Mutational analysis of a minibinder against a RelE/StbE family toxin

The binder covers a lysine- and arginine-rich surface, interrupted by a few aromatic side chains, on the RelE/StbE family addiction module toxin from the endosymbiont GvMRE of Glomus versiforme. This surface draws on strands, loops and the helical region near the toxin's C terminus. All structures and changes in binding described here come from a computational model's assessment of predicted interfaces, and none is measured.

Target sequence: MYKVEWKDEALEGLAEIGLAGKKIKDRVETHLVKNPTGLGKPLKGDNFKGLWKYRCFDKYRVIYQVLKTRLIITVVEAGLRKDIYRKLGRKF

Starting binder, 74 residues: MSLRELLSDASPENRREFWRALRRYRRQAARDRRRGKPYSRAGYDAYDEFADAASAAASSREVFARIIRRVENQ

The binder meets the target mainly through helices 3 and 4. Helix 3 sets acidic side chains against target K53, R55 and R61, while helix 4 lies against target F48 and Y85. Each step mutates the incumbent, the best design so far, and is compared with it.

Step 1. With Y44->S in place, predicted binding stays about level. The tyrosine, in binder helix 3, rests against target D58, K59 and R81. The much smaller serine instead forms hydrogen bonds with target R55, R61 and the backbone of D58. Binder Y39 and E72 gain contacts with target K59 and K82, respectively, but binder D48 loses its hydrogen bond to target Y85. Gains and losses apparently cancel, and the starting design remains the incumbent.

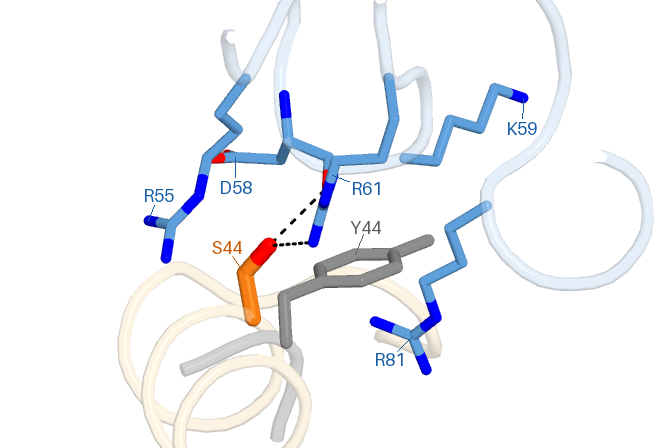
Y44->S near target R55, D58, K59, R61 and R81, with the old side chain in gray, the new one in orange and target residues in blue. In every panel, a dashed line is a polar contact in that particular model; the discussion ignores those that don't recur across predictions.

Step 2. For the E72->L variant, predicted affinity relative to the incumbent falls sharply. Binder E72, in helix 4, only grazes target R81 and K82, and the model cannot place the variant reliably. So marginal a contact hardly explains the loss, although an acid is a more natural neighbor for these basic residues than leucine is.

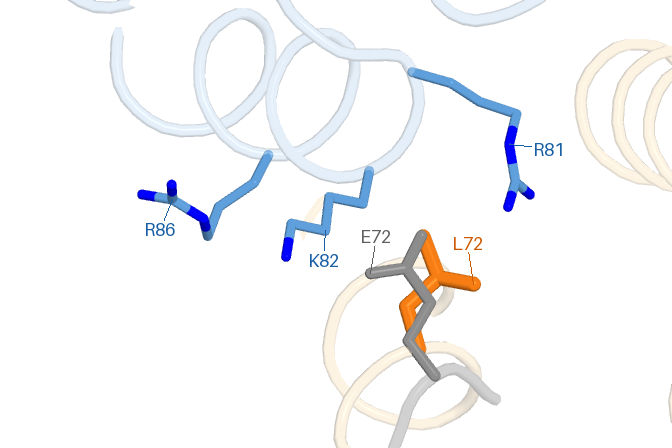
E72->L near target R81, K82 and R86.

Step 3. For D52->A, the model expects binding to fall. This helix 3 aspartate forms a salt bridge with target K53 and lies against target K44. The variant's placement is uncertain, but alanine cannot pair with a lysine, and loss of the salt bridge is a plausible cause.

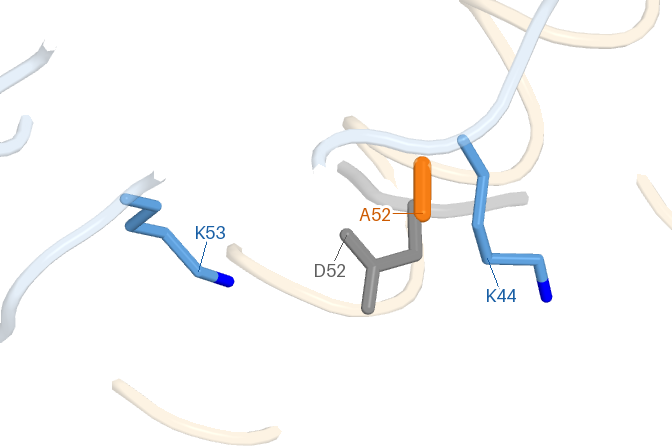
D52->A near target K44 and K53.

Step 4. Versus the incumbent, the Y44->W variant is predicted to be the weaker binder. No dependable complex emerges for it. Since serine is tolerated here, the larger indole may be hard to fit among target D58, K59 and R81, where the tyrosine sits.

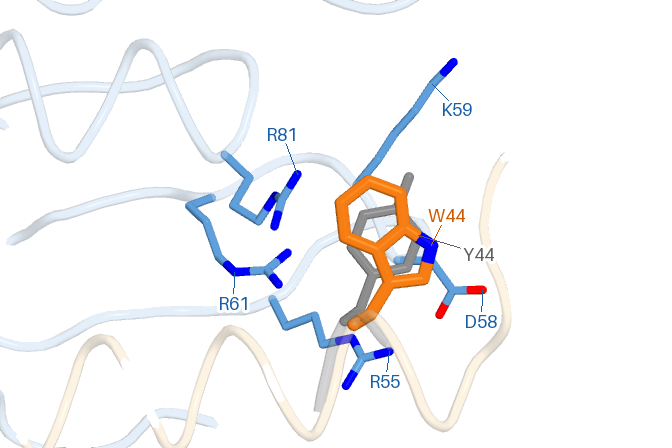
Y44->W near target R55, D58, K59, R61 and R81.

Step 5. Provided A56->Y is present, the binder's hold on the target is expected to loosen greatly. The alanine in helix 3 just brushes the target loop at K44 and G45. The model settles on no arrangement for the variant, so crowding of that loop by the bulky ring is only an inference.

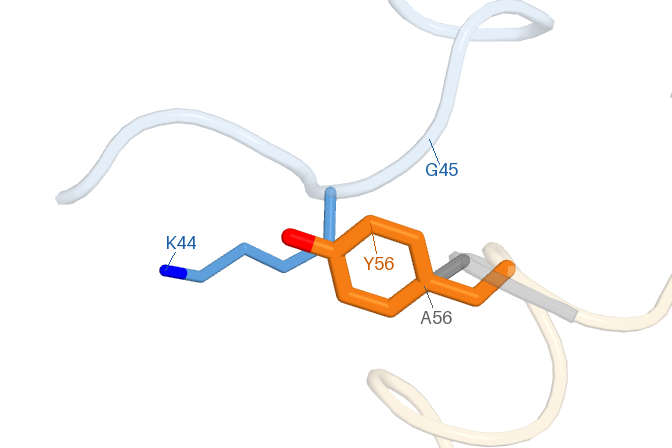
A56->Y near target K44 and G45.

Step 6. With R61->P in place, predicted binding falls. Binder R61, early in helix 4, donates a hydrogen bond to the backbone of target N47 and lies along target N47, F48, G89 and F92. The variant's binding mode is unresolved. Proline offers neither the reach nor the hydrogen bond donors of arginine, which probably accounts for the decline.

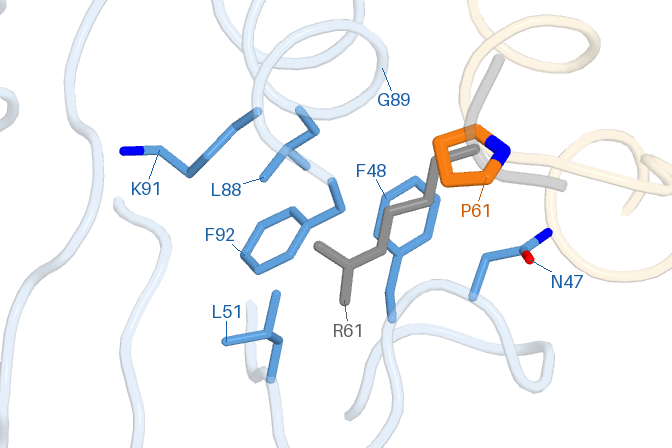
R61->P near target N47, F48, G89 and F92.

Step 7. For the variant combining Y47->F and R61->L, predicted affinity drops below the incumbent's. Binder Y47, in helix 3, contacts target R81 and Y85, and phenylalanine keeps its ring but lacks the hydroxyl. Leucine at binder position 61 cannot make the arginine's hydrogen bond to target N47. The complex is too uncertain to inspect, and the loss cannot be assigned to either mutation.

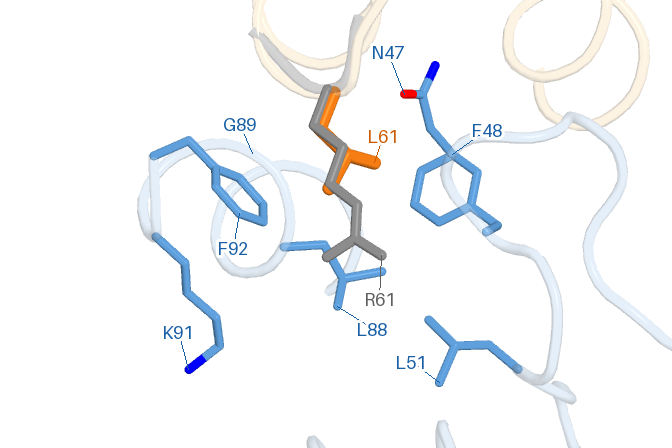
R61->L near target N47, F48, G89 and F92.

Step 8. For D52->E, the model expects binding to weaken. Glutamate retains the charge that pairs binder D52 with target K53, yet the variant cannot be positioned with confidence. Charge alone thus seems insufficient, and the extra methylene may put the carboxylate in the wrong place.

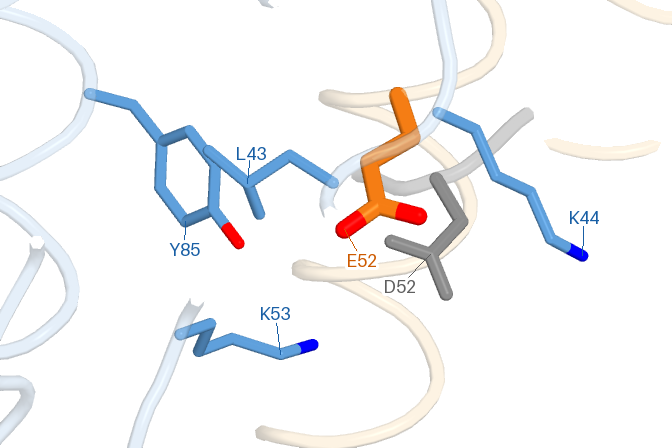
D52->E near target K44 and K53.

Step 9. Versus the incumbent, the variant with A51->K and S59->L is predicted to be by far the weaker binder. Binder A51, in helix 3, touches target Y85, and the backbone of binder S59, in the following loop, forms a hydrogen bond with target N47. No reliable structure is obtained. Lysine brings bulk and positive charge to an already basic surface, and leucine could disturb the loop, so either or both may be responsible.

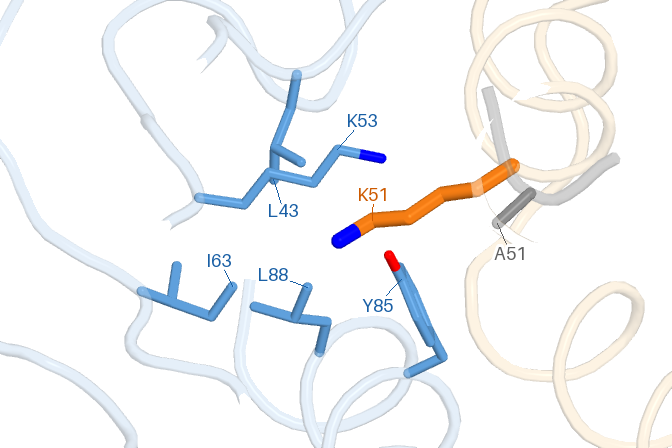
A51->K laid onto the earlier design's pose, near target K53, Y85 and L88.

Step 10. Provided F64->D is present, the modelled hold on the target loosens markedly. Binder F64, in helix 4, sits against the rings of target F48 and Y85. The variant's placement is doubtful, but a short, charged side chain would supply little nonpolar surface and be costly to bury between aromatic rings.

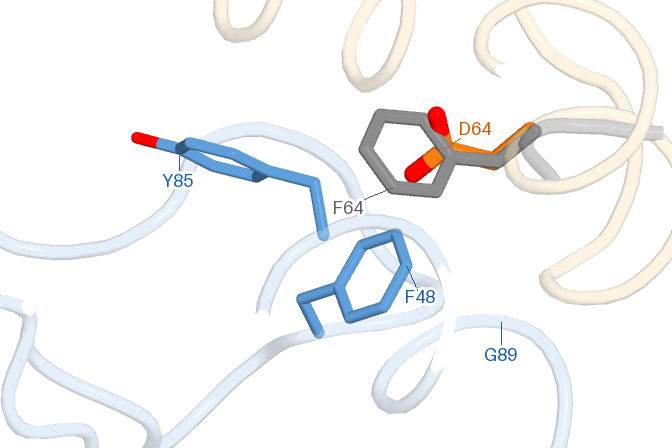
F64->D laid onto the earlier design's pose, near target F48, Y85 and G89.

Step 11. With R61->E and E72->D in place, predicted binding declines. The first mutation reverses the charge of the binder residue beside target N47 and F48 and removes its side-chain donors. The second shortens the acid near target R81 and K82. The model gives no trustworthy complex, and the two effects cannot be separated. The starting design is still the incumbent.

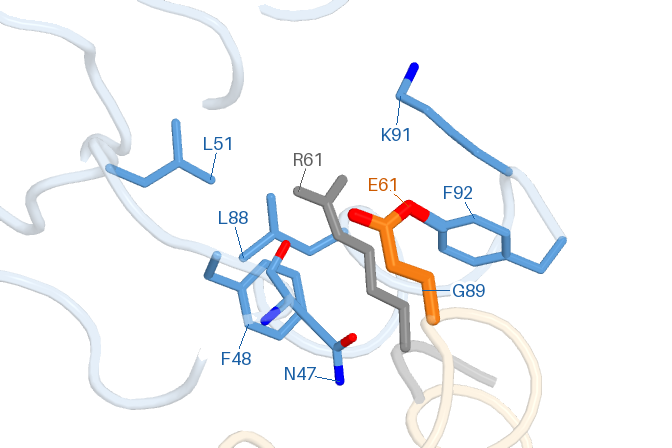
R61->E near target N47, F48, G89 and F92.

Step 12. For the F64->M variant, predicted affinity relative to the incumbent rises sharply. Methionine contacts target F48 and Y85, just as phenylalanine does. Elsewhere, binder Y44 gains a backbone hydrogen bond to target R55, and binder E72 meets target K82. Binder Y47 and D48 lose their contacts with target Y85, and binder A65 leaves target G89. These exchanges do not obviously explain so large a gain, though a flexible, nonpolar side chain may fit the aromatic pair better than a rigid ring. This variant becomes the incumbent.

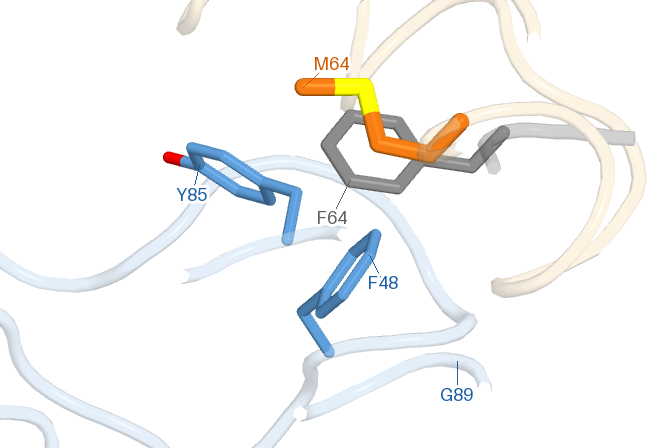
F64->M near target F48, Y85 and G89.

Step 13. For D52->L, the model expects binding to fall steeply. Leucine still lies against target K44, but the salt bridge from this position to target K53 is gone. Binder D48 and E49 form new salt bridges with target K53 and K41, respectively, and binder A56 contacts target K44. Apparently none of these replaces an aspartate at binder position 52.

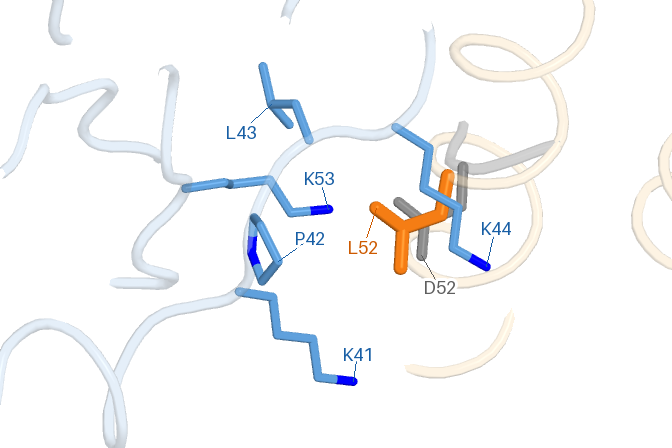
D52->L near target K41, K44 and K53.

Step 14. Versus the incumbent, the R61->T variant is predicted to bind far more weakly. Threonine keeps contact with target N47 and F48, and it both touches target F92 and forms a hydrogen bond with that residue's backbone. The arginine's hydrogen bond to the target N47 backbone is lost, which suggests that the new bond is a poor substitute.

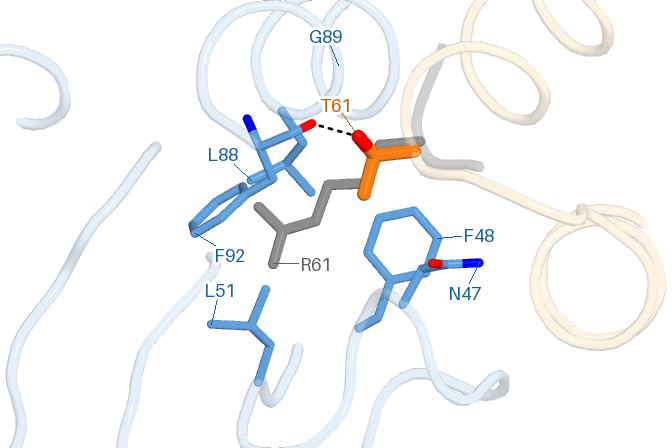
R61->T near target N47, F48 and F92.

Step 15. Provided D52->Q is present, the binder's grip is expected to slacken greatly. Glutamine is polar but neutral, so it cannot form the salt bridge with target K53, and the model finds no convincing arrangement. Taken with alanine, glutamate and leucine, this suggests that the position needs both the charge and the short length of aspartate.

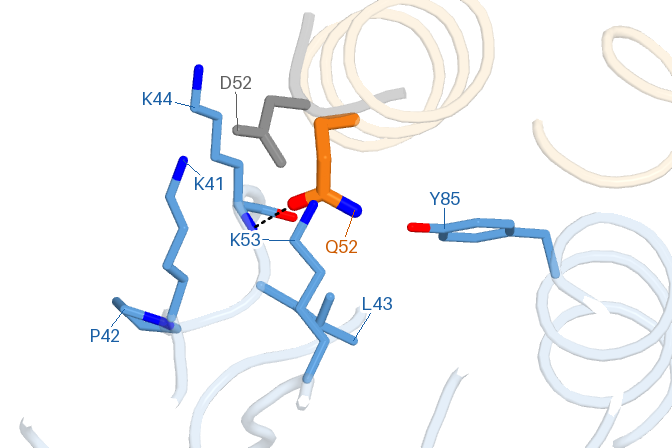
D52->Q near target K41, K44 and K53.

Step 16. With Y44->S in place, this time alongside M64, predicted binding rises. Serine gives up the tyrosine's contacts with target K59 and R81, stays against target D58, and forms hydrogen bonds with target R55, R61 and the D58 backbone. Binder Y39 takes up contact with target K59, binder Y47 bonds to the backbone of target R81, and binder D48 pairs with target K53. The same mutation is neutral in step 1, so its value appears to depend on M64. One possible reason is that the hydrogen bond from binder D48 to target Y85, sacrificed in step 1, is already absent here. The new incumbent carries S44 and M64.

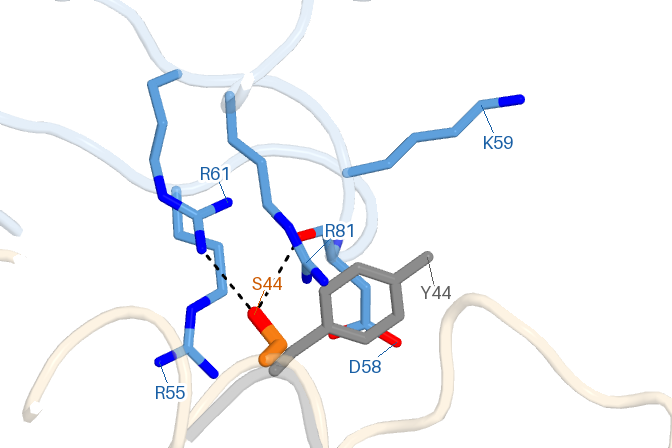
Y44->S near target R55, D58, K59, R61 and R81.

Step 17. For the variant combining M1->Q and A51->T, predicted affinity rises above the incumbent's. Binder residue 1 has no persistent target contact before or after mutation. Threonine at binder position 51 touches target Y85, as alanine does, and may fill the space a little better. A close approach between like charges, binder R41 and target R55, also disappears. Position 51 is the likelier contributor given its location, but neither mutation is tested alone. Both pass into the incumbent.

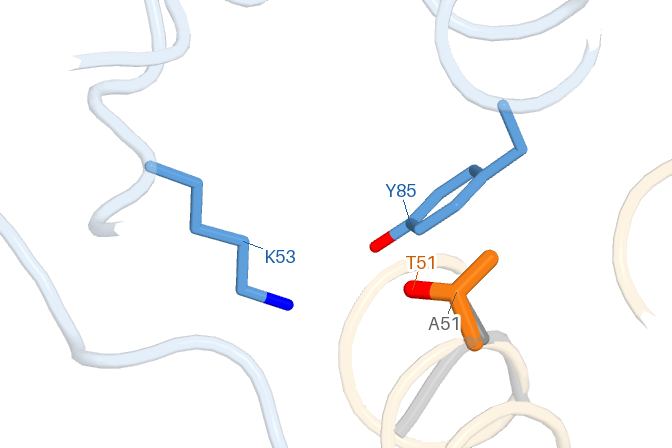
A51->T near target K53 and Y85.

Step 18. For Y47->I together with S55->M, the model expects binding to fall substantially. Both positions lie in binder helix 3. Isoleucine still touches target R81 but lacks the tyrosine's hydrogen bond to its backbone. Methionine contacts target L43, K44, F48 and Y85, but forfeits the serine's hydrogen bond to the K44 backbone. Binder E72 exchanges its contact with target K82 for a salt bridge with target R81, while binder Y39 and S44 lose packing against target R81 and D58, respectively. The added nonpolar contact seems not to repay these losses, although each mutation's share is unknown.

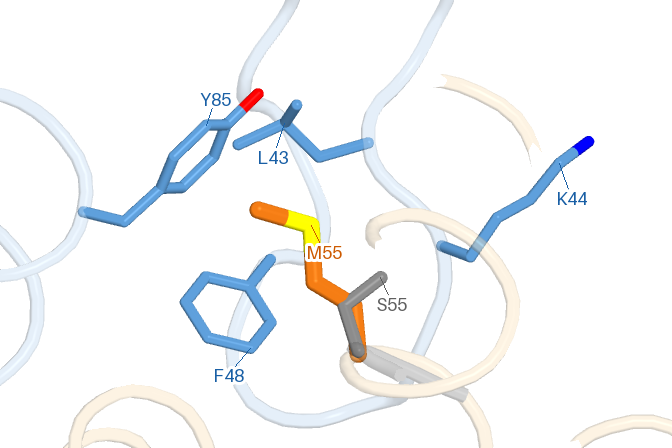
S55->M near target L43, K44, F48 and Y85.

Step 19. Versus the incumbent, the R61->I variant is predicted to be the weaker binder. Here binder R61 donates hydrogen bonds to the backbones of both target N47 and L88. Isoleucine preserves the contacts with target N47, F48 and F92 and also rests on L88, but makes neither hydrogen bond. As with the other replacements at this position, the missing polar reach is the likely cause.

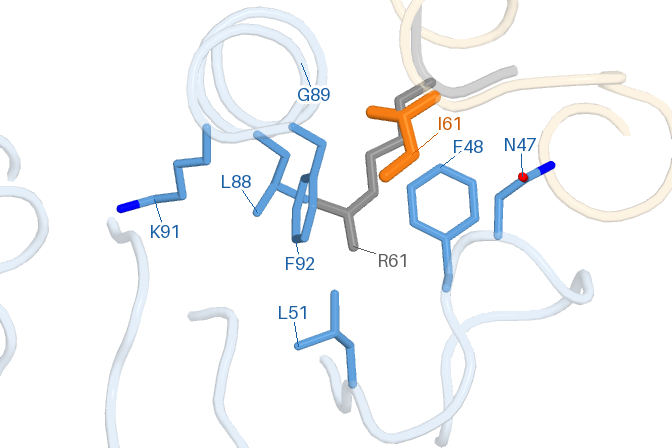
R61->I near target N47, F48, L88 and F92.

The best design overall is that of step 17, which carries M1->Q, Y44->S, A51->T and F64->M. It is predicted to bind far better than the starting design, and its interface is modelled with confidence.

Final binder: QSLRELLSDASPENRREFWRALRRYRRQAARDRRRGKPYSRAGSDAYDEFTDAASAAASSREVMARIIRRVENQ

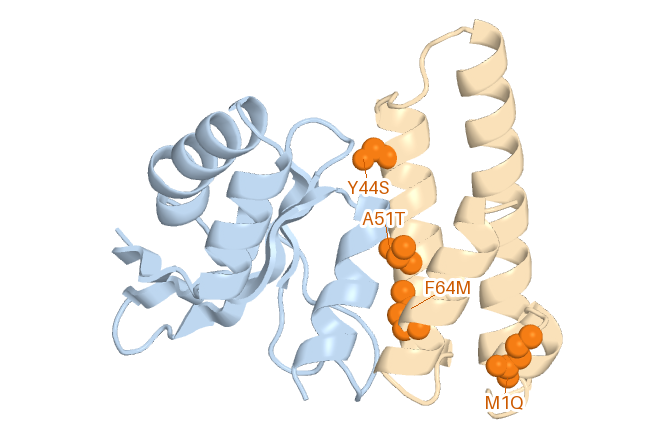
The whole final complex, with the target in pale blue, the binder in pale orange and the side chains that differ from the start as orange spheres.

Against this target, the predictions favor an acidic helix 3 facing the basic residues. In the final model, binder D45 pairs with target R55, binder D48 with target K53, R55 and R61, and binder D52 with target K41 and K53. Of these only position 52 is varied, and aspartate outperforms every alternative tried, including glutamate. The aromatic patch of target F48 and Y85 favors a flexible, nonpolar methionine at binder position 64, with threonine at 51 compatible beside Y85. Once M64 is present, a small hydroxyl side chain is preferred at binder position 44.

The predictions also favor keeping binder R61, which reaches the target backbone at N47 and L88, and binder E72 near target K82. Binder Y47 and S55 likewise bond to the target backbone and are best retained, although they are changed only in paired mutations. The changes to avoid are added bulk at binder positions 44 and 56, a charged residue such as aspartate at 64, and the exchange of salt bridges or hydrogen bonds to the target backbone for nonpolar contact alone.